A tryptophan marks one end of the binding site on this hemin receptor from Hyphomicrobiales, and from its broad ring a largely helical surface runs past leucines and phenylalanines to a valine and an aspartate. Facing it is a helical minibinder of 82 residues. Every structure and binding effect described here comes from computation, not measurement.

Target sequence: MRDPAIGPHNGKELELMLQGVKPLALFSAEDNMTPEAVGDVDFEPYVQSGRVLKFSQRLDGDRFETRIYCLPTEEWRAKLMLFIRQHIHDPSFRSVFSADDLHRLDGTLLGYSKDDIEAFIARIRSRRSAP

Starting binder: SRRSSRLMKEIAQVIKDLIELLRDGKRPLSPRTKQAIIDIAFDLLDKAVELRAAGGDDDDDEEEEEEEADDLRREIAEVLRQ

Folding the sequences together gives this model.
């Protein structure tokens, strides 16, 4: 069984952001991953020039760093994404934010259309419901 | 319950920041972006209300959180009319 593309932006994040089509990208950098495996190596020159903003965070207990890149006018998206990630393991947070809710929030912040988000959720639900 | 109350206040602050972004007026926001911010703000507010309901029966904290939620709902509605 193959996981369908989580969204049409996979592998194209920087290109789409430089075109102004995608407002934000998120990567998880585990301590033992190569830069190629993380996928964000090419962002650095644009961060240095100020064309793309970078935010990074490592929560207590996580063995990975969350890295968020956004267009300069889209900082609100990055702040909200960080807020979500800061609480993703909090039982109180999870009591009201379902996995589907979080996928919808993530998808919206990443610049996916509602159709792409709902198609993704439907694919995830189909795999969980299969006997 | 104190964890739920703290989280409620954090969510409320996120909503306030989104409202200020909409009210800034100096930052050009596309209609699509404004709608996304509004949709998210209402979704977060609904979750805050749900969190309060799940968090227990501390009357003082619950009353204060309910008043704040009502204030935020009015602020978002006001921005929509602008």
């Amino acid at each position: 069984m193959r996981d369908p593309a989580i969204g049409p932006h996979n592998g194209k994040e920087l290109e789409l952001m430089l075109q102004g089509v995608k407002p934000l990208a998120l990567f998880s950098a585990e301590d033992n991953m190569t830069p190629e495996a993380v996928g964000d190596v090419d962002f650095e020159p644009y961060v240095q020039s100020g064309r793309v903003l970078k935010f990074s965070q490592r929560l207590d207990g996580d063995r990975f760093e969350t890295r968020i890149y956004c267009l300069p006018t889209e900082e609100w998206r990055a702040k909200l994404m960080l807020f979500i990630r800061q609480h993703i393991h909090d039982p109180s947070f999870r009591s009201v934010f379902s996995a589907d809710d979080l996928h919808r929030l993530d998808g919206t912040l990443l610049g996916y259309s509602k159709d792409d988000i709902e198609a993704f959720i439907a694919r995830i639900r189909s795999r969980r419901s299969a006997p | 319950s104190r964890r739920s109350s703290r989280l409620m206040k954090e969510i409320a602050q996120v909503i306030k920041d989104l409202i200020e972004l909409l009210r800034d007026g100096k930052r050009p926001l596309s209609p699509r972006t404004k709608q996304a911010i509004i949709d998210i703000a209402f979704d977060l507010l609904d979750k805050a209300v749900e969190l309060r309901a799940a968090g227990g029966d501390d009357d003082d904290d619950e009353e204060e959180e309910e008043e704040e939620a009502d204030d935020l709902r009015r602020e978002i509605a006001e921005v929509l009319r602008q």

The binder's first helix lies along target residues Ser92, Phe93, His87 and Phe83 and reaches the tryptophan, Trp76. Its second helix runs back from there toward the target's Phe97 and Val96. Each trial edits the reference, meaning the best design so far. Edited residues always belong to the binder, and the partners they touch belong to the target.

Q: In the first helix, Ser4 hydrogen-bonds to Ser92 and Val14 rests on Phe83. What do S4Y and V14A do?

A: They are predicted to weaken binding greatly. Neither new residue holds a steady contact, the binder shifts, and its Glu10, Thr33 and Leu51 lose packing against the target. Tyrosine may be too bulky for serine's place, or alanine too short to reach Phe83.

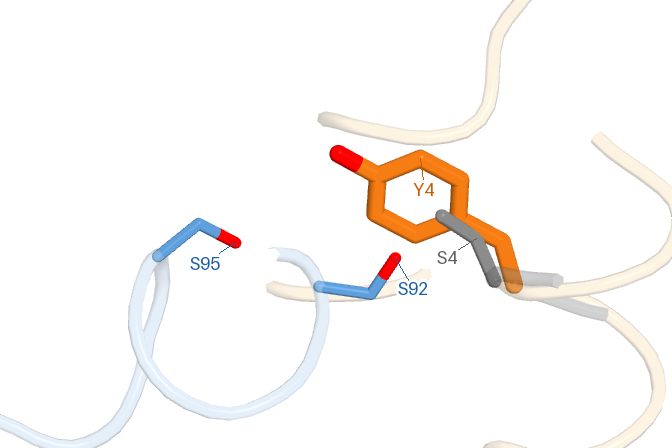
S4Y near target Ser92 and Ser95, with the old side chain gray, the new one orange and target residues blue. Each close-up shows one of several predicted models, with close polar atoms joined by dashes; the text follows the consensus of the predictions, so the two can differ.

Q: Suppose V14A comes instead with E50F, in the second helix. Val14 touches Phe83, and Glu50 lies against Val96. What follows?

A: Predicted binding is sharply reduced, and no reliable placement of the binder emerges. The edit shared with the previous trial casts suspicion on V14A, although it is not tested alone.

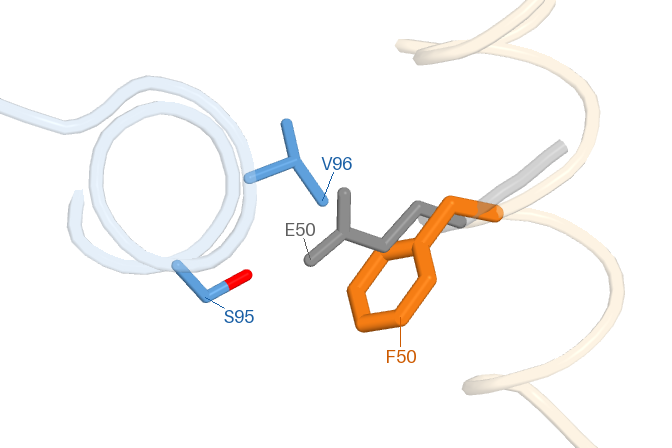
E50F beside target Ser95 and Val96.

Q: Leu7 nestles among His87, Ser92 and Phe93, while Leu21 meets Trp76. How do L7M and L21F fare?

A: This variant is predicted to bind worse. Met7 keeps the same partners and adds Asp90, and Phe21 still meets Trp76, so the contacts do not explain the loss.

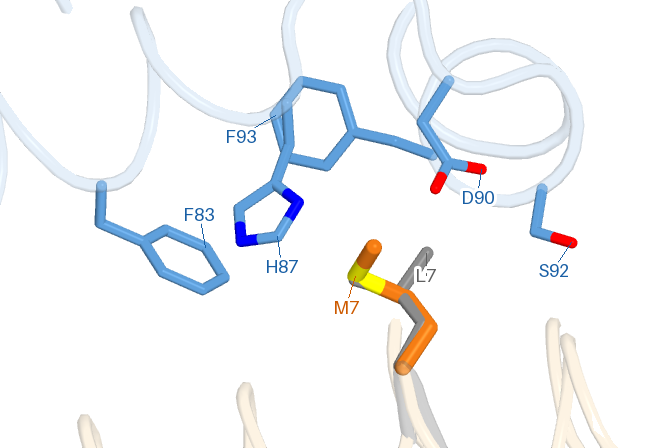
L7M among target Phe83, His87, Asp90, Ser92 and Phe93.

Q: Leu21 touches Trp76 at one end of the site, and Leu51 touches Ser92 and Val96 at the other. What about L21W with L51E?

A: The predicted effect is negative. The binder sits differently, with neither new residue in steady contact. A large ring may fit poorly beside Trp76, and a carboxylate is probably a poor partner for Val96.

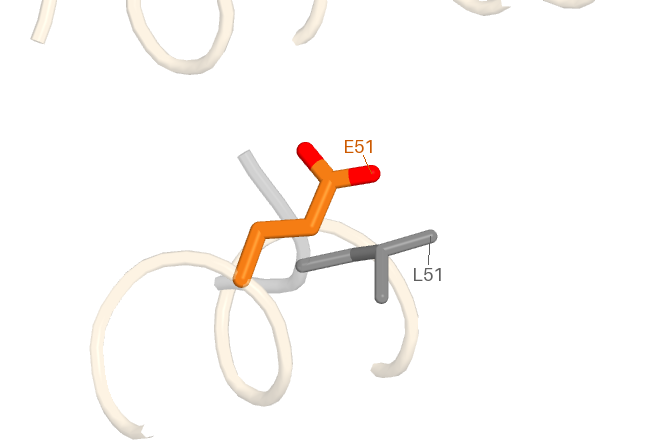
L51E, with the old binder laid onto the new pose and no target residue near enough to draw.

Q: Along the second helix, Ile37 touches Trp76 and Glu50 touches Val96. Lys47 lies across Val96 and Phe97, hydrogen-bonds to the Val96 backbone and forms a salt bridge with Asp101. What comes of I37W, K47H and E50L?

A: The design is predicted to bind far worse, with no trustworthy arrangement to inspect. Histidine lacks lysine's reach and dependable positive charge, so it plausibly gives up the salt bridge. Tryptophan at position 37 might also crowd the target's Trp76.

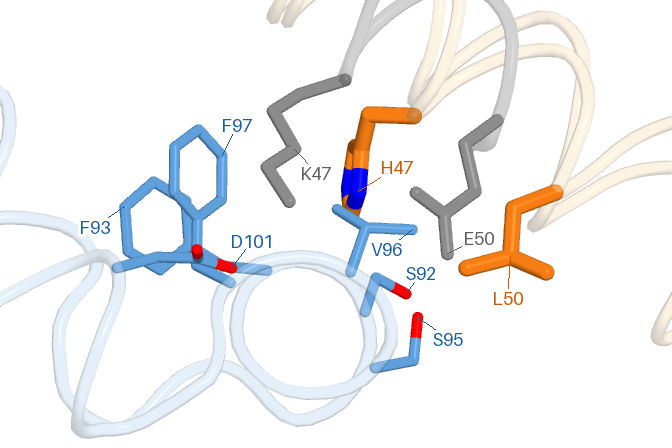
K47H and E50L laid onto the earlier design's pose, with target Ser92, Phe93, Ser95, Val96, Phe97 and Asp101.

Q: Arg3 grazes Asp90 and Ser92, Leu7 sits against His87, Ser92 and Phe93, and Leu18 meets Trp76. Where do R3Y, L7N and L18I lead?

A: The predicted effect is strongly negative, and the binder's position becomes uncertain. Placing polar asparagine against aromatic rings is a plausible cause, though the other edits may contribute.

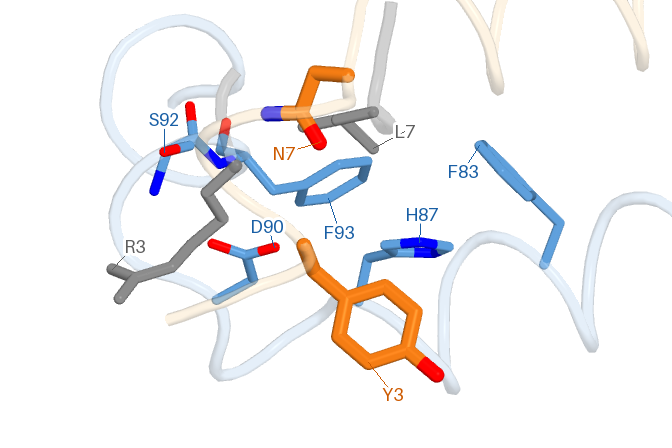
R3Y and L7N laid onto the earlier design's pose, with target Phe83, His87, Asp90, Ser92 and Phe93.

Q: L7A changes that same leucine by His87, Ser92 and Phe93, and D39N changes an aspartate with no lasting target contact. What should we expect?

A: Predicted binding is greatly reduced, again without a dependable placement. Since D39N is a mild change outside the contacts, the likelier cause is the loss of leucine's hydrophobic bulk.

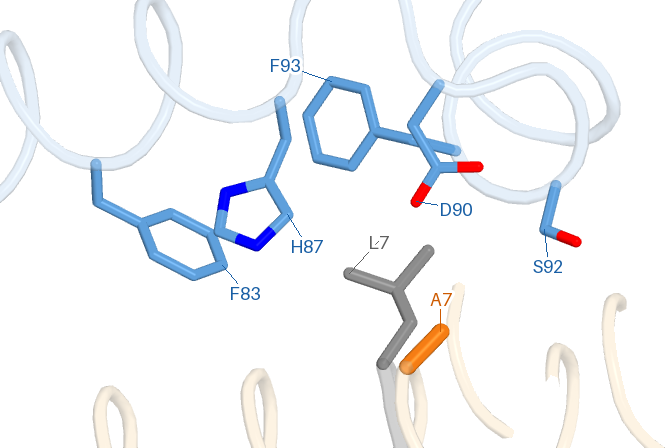
L7A with target Phe83, His87, Asp90, Ser92 and Phe93.

Q: Leu18 touches Trp76, Arg32 brushes Gly111 and Tyr112, and Lys47 engages Val96, Phe97 and Asp101. How does the binder respond to L18N, R32L and K47E?

A: It is predicted to bind much worse. It adopts another orientation, in which none of the new residues keeps a contact. Glutamate at position 47 would probably repel the target's Asp101 in the original orientation, and asparagine offers Trp76 less hydrophobic surface.

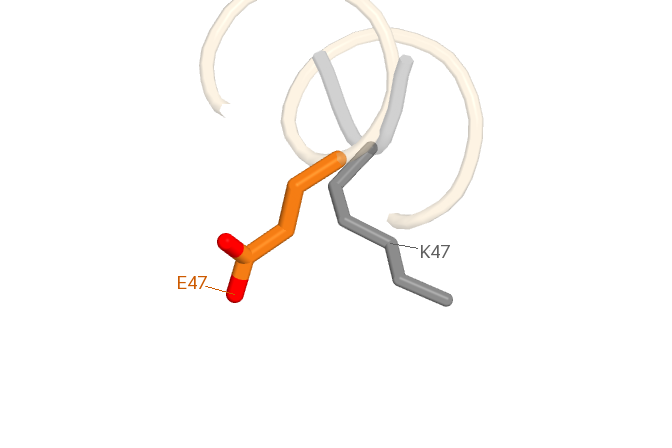
K47E, with the old binder superimposed on the new pose and no target residue within drawing range.

Q: Thr33 rests on Trp76, and Ile40 touches Trp76, Leu80 and Leu105. What happens when T33S and I40V each remove a methyl group?

A: Predicted binding is improved, and both edits enter the reference. Ser33 hydrogen-bonds to Glu74 and Arg77, while Val40 keeps only Leu105. The binder's Ala36 now meets Trp76, and its Arg32 bonds to the target's Val21 backbone, though it also nears the like-charged Arg77. The new hydrogen bonds may account for the gain, but neither edit is isolated.

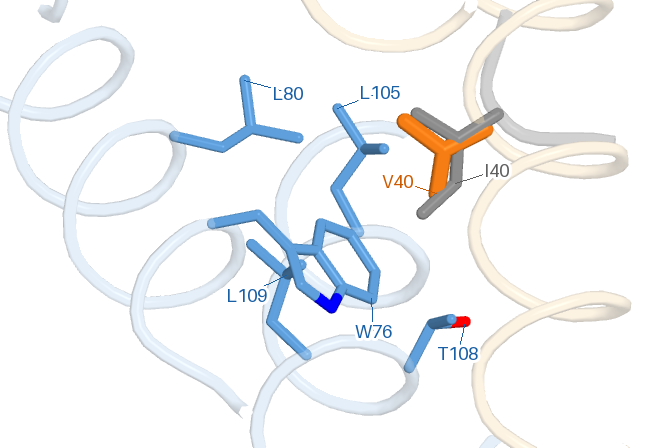
I40V with target Trp76, Leu80, Leu105, Thr108 and Leu109.

Q: Glu10 lies on Phe83 and hydrogen-bonds to His87, whereas Asp43 has no steady partner. What do E10Q and D43F bring?

A: Predicted binding is essentially unchanged, so the reference stays. Gln10 preserves glutamate's interactions, suggesting that they need no charge. Phe43 reaches Phe97, Asp101 and Leu105, yet the added contact brings the pair no clear gain.

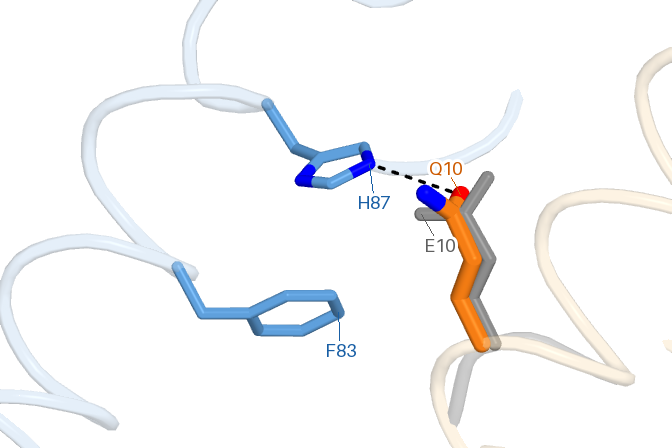
E10Q beside target Phe83 and His87.

Q: With Val14 on Phe83 and Leu51 on Ser92 and Val96, what is the effect of V14A plus L51F?

A: The pair is predicted to weaken binding severely. Ala14 loses Phe83, Phe51 retains only Val96, and the binder's Glu50 comes away from Val96. Every trial containing V14A has fared much worse, which suggests that valine's branched side chain is needed against Phe83.

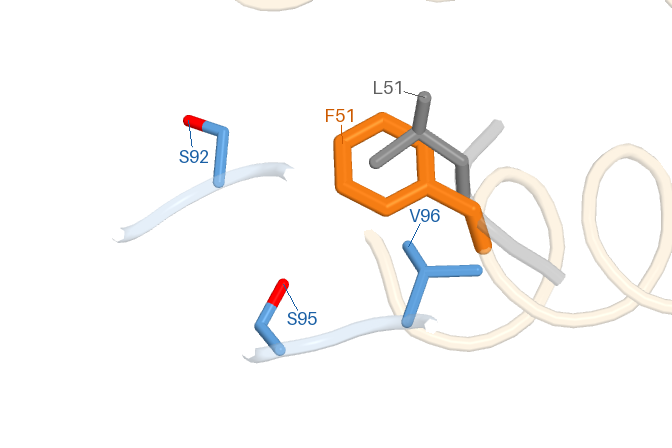
L51F near target Ser92, Ser95 and Val96.

Q: Neither Asp43 nor Arg52 touches the target steadily. What results from D43F with R52Y?

A: The variant is predicted to bind about as well, and is not kept. Phe43 again meets Phe97, Asp101 and Leu105, while Tyr52 finds no partner. The binder's Ile11 gains Phe97 and its Leu44 gains Leu80, so more contact does not guarantee a better prediction.

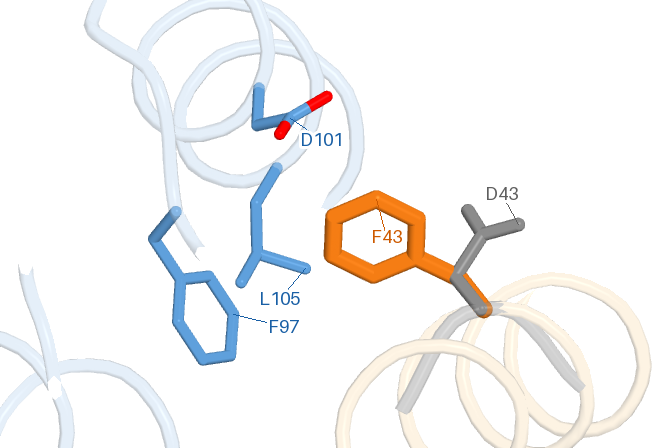
D43F with target Phe97, Asp101 and Leu105.

Q: And if D43F, at that unengaged aspartate, is paired with S4A, at the serine that bonds to Ser92?

A: The predicted effect is roughly neutral, and the reference stands. Phe43 makes the same contacts, the binder's Ile11 again reaches Phe97, and Ala4 only skims Ser92. The serine's hydrogen bond seems dispensable, unless the new packing offsets its loss.

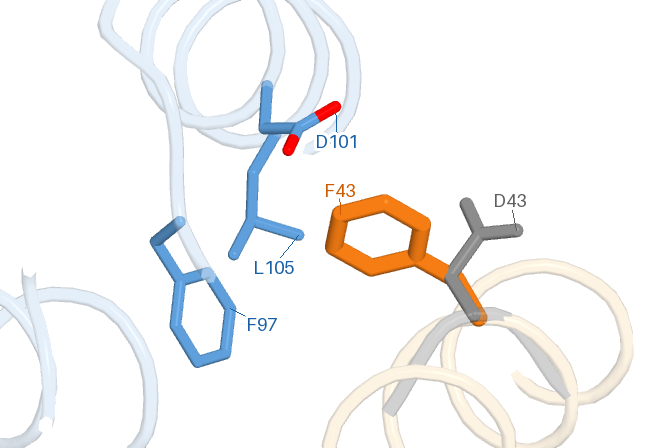
D43F facing target Phe97, Asp101 and Leu105.

Q: Arg3 grazes Asp90 and Ser92, Ile11 rests on Phe83, and Arg32 bonds to the backbones of Val21 and Gly111. How do R3K, I11T and R32E turn out?

A: Predicted binding is much reduced. Lys3 behaves like the arginine, but Thr11 hardly reaches Phe83 and Glu32 loses its hold. The binder's Glu10 and Leu51 also lose some packing. Glutamate's side chain cannot donate hydrogen bonds to backbone carbonyls, and threonine is smaller and more polar than isoleucine, so either edit could be responsible.

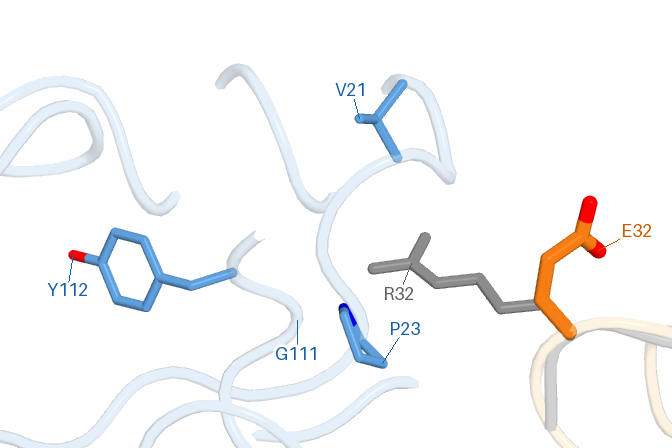
R32E near target Val21, Pro23, Gly111 and Tyr112.

Q: Arg3 lightly touches Asp90 and Ser92, Val40 meets Leu105, and Glu50 meets Val96. What about R3E, V40I and E50R?

A: Predicted binding is about the same, and none is carried forward. Ile40 regains Trp76 and Leu80, Glu3 and Arg50 make only glancing contacts, and the binder's Lys47 loses its bond to the Val96 backbone. Unless opposing effects cancel, position 40 accepts either side chain, and the charges at 3 and 50 matter little.

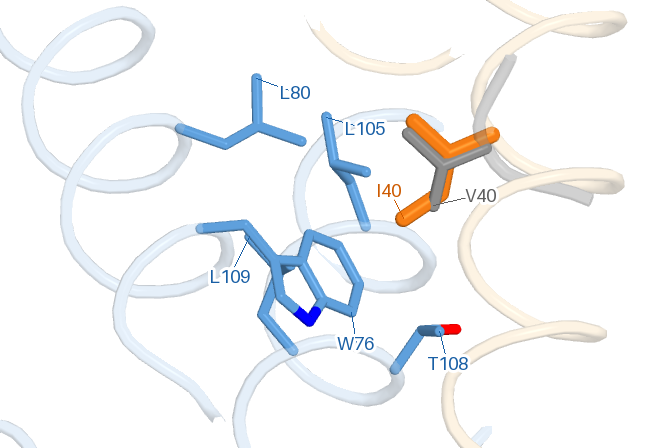
V40I among target Trp76, Leu80, Leu105, Thr108 and Leu109.

Q: Ile37 lies against Trp76, while Asp43 and the third helix's Glu62 have no stable partners. What do I37A, D43F and E62R do together?

A: They are predicted to strengthen binding, and all three join the reference. Ala37 still touches Trp76, Phe43 meets Phe97, Asp101 and Leu105, and Arg62 has no steady contact. The binder's Leu44 gains Leu80 as its Leu51 loses Ser92. Since earlier trials with D43F were neutral, that edit alone is probably insufficient. A smaller residue beside Trp76 may let the helix settle, or the altered overall charge may help.

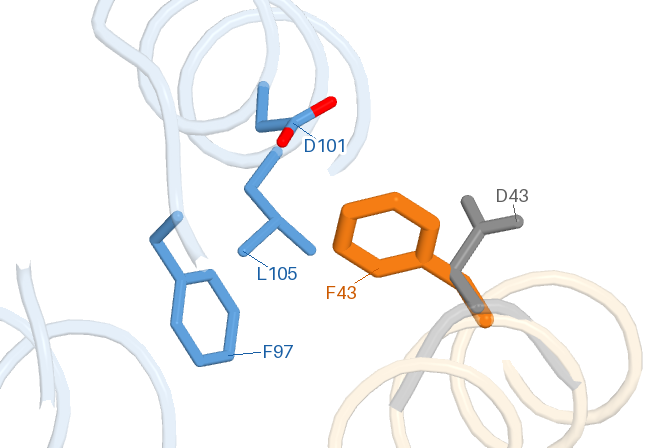
D43F alongside target Phe97, Asp101 and Leu105.

Q: Arg27, in the loop between the first two helices, and Ala48, in the second helix, both lack steady target contacts. What follows from R27I and A48L?

A: The predicted effect is positive, and this becomes the reference. Ile27 and its binder neighbour Pro28 now rest against Thr73, while Leu48 remains without a partner. The loop may be extending the interface with nonpolar contact, although an effect of Leu48 within the binder cannot be excluded.

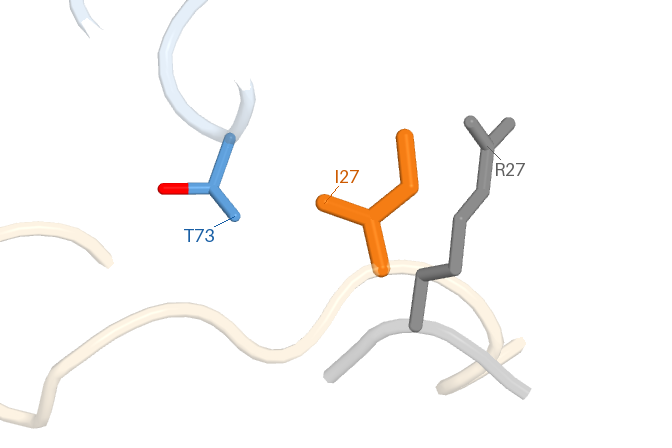
R27I beside target Thr73.

Q: Glu10 touches Phe83 and bonds to His87, and Asp46 has no regular contact. How do E10Q and D46E compare with the reference?

A: They leave predicted binding practically unchanged and are not adopted. Gln10 keeps the same partners and Glu46 gains none, again suggesting that an amide serves as well as an acid at position 10.

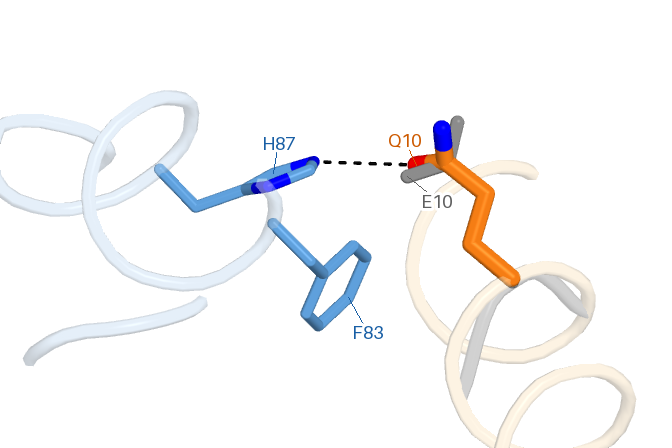
E10Q with target Phe83 and His87.

Q: Gln35 in the second helix, Asp59 in a loop and Glu75 in the third helix make no sustained contact with the target. What comes of Q35E, D59P and E75L?

A: Predicted binding hardly moves, and the reference is retained. None of the new residues engages the target. The binder's Ser4 loses its bond to Ser92, another hint that this bond contributes little.

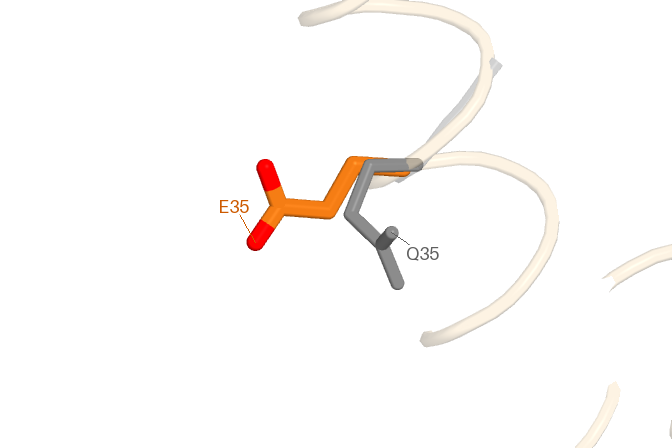
Q35E, with no target residue close enough to be drawn.

The best design overall carries R27I, T33S, I37A, I40V, D43F, A48L and E62R. It is predicted to bind far better than the starting binder, and its interface is modelled with confidence.

Final binder: SRRSSRLMKEIAQVIKDLIELLRDGKIPLSPRSKQAAIDVAFFLLDKLVELRAAGGDDDDDREEEEEEADDLRREIAEVLRQ

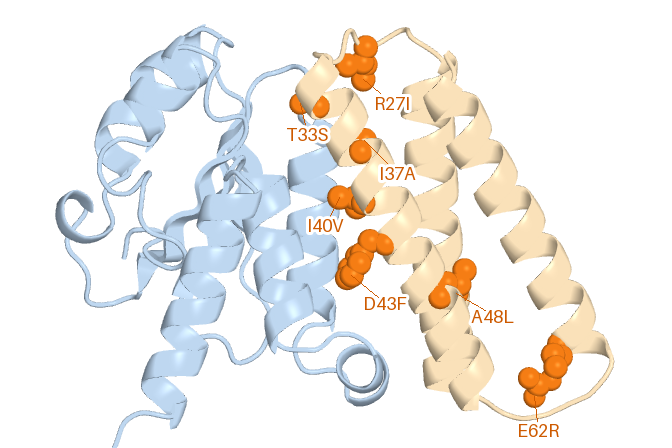
The whole final complex, with the target pale blue, the binder pale orange and side chains that differ from the start as orange spheres.

What, then, does this target want? Along the binder's first helix, the predictions favor an aliphatic stripe: Leu7 against the target's His87 and Phe93, Ile11 and Val14 against Phe83, and Leu18 and Leu21 against Trp76. Position 10 can bond to the target's His87 as either glutamate or glutamine.

In the binder's loop and second helix, they favor nonpolar Ile27 by the target's Thr73, Arg32 donating to the Gly111 backbone, and Ser33 bonding to Glu74 and Arg77. Small alanines at binder positions 36 and 37 face Trp76, hydrophobic residues at 40, 43 and 44 cover the target's Leu80, Phe97 and Leu105, and the binder's Lys47 pairs with Asp101 while its Leu51 covers Val96.

Because the edits came in groups, these individual roles remain inferences. With that caution, the predictions argue against small or polar replacements at binder positions 7, 11 and 14, large aromatics at 21 and 37, and acidic side chains at 32, 47 and 51.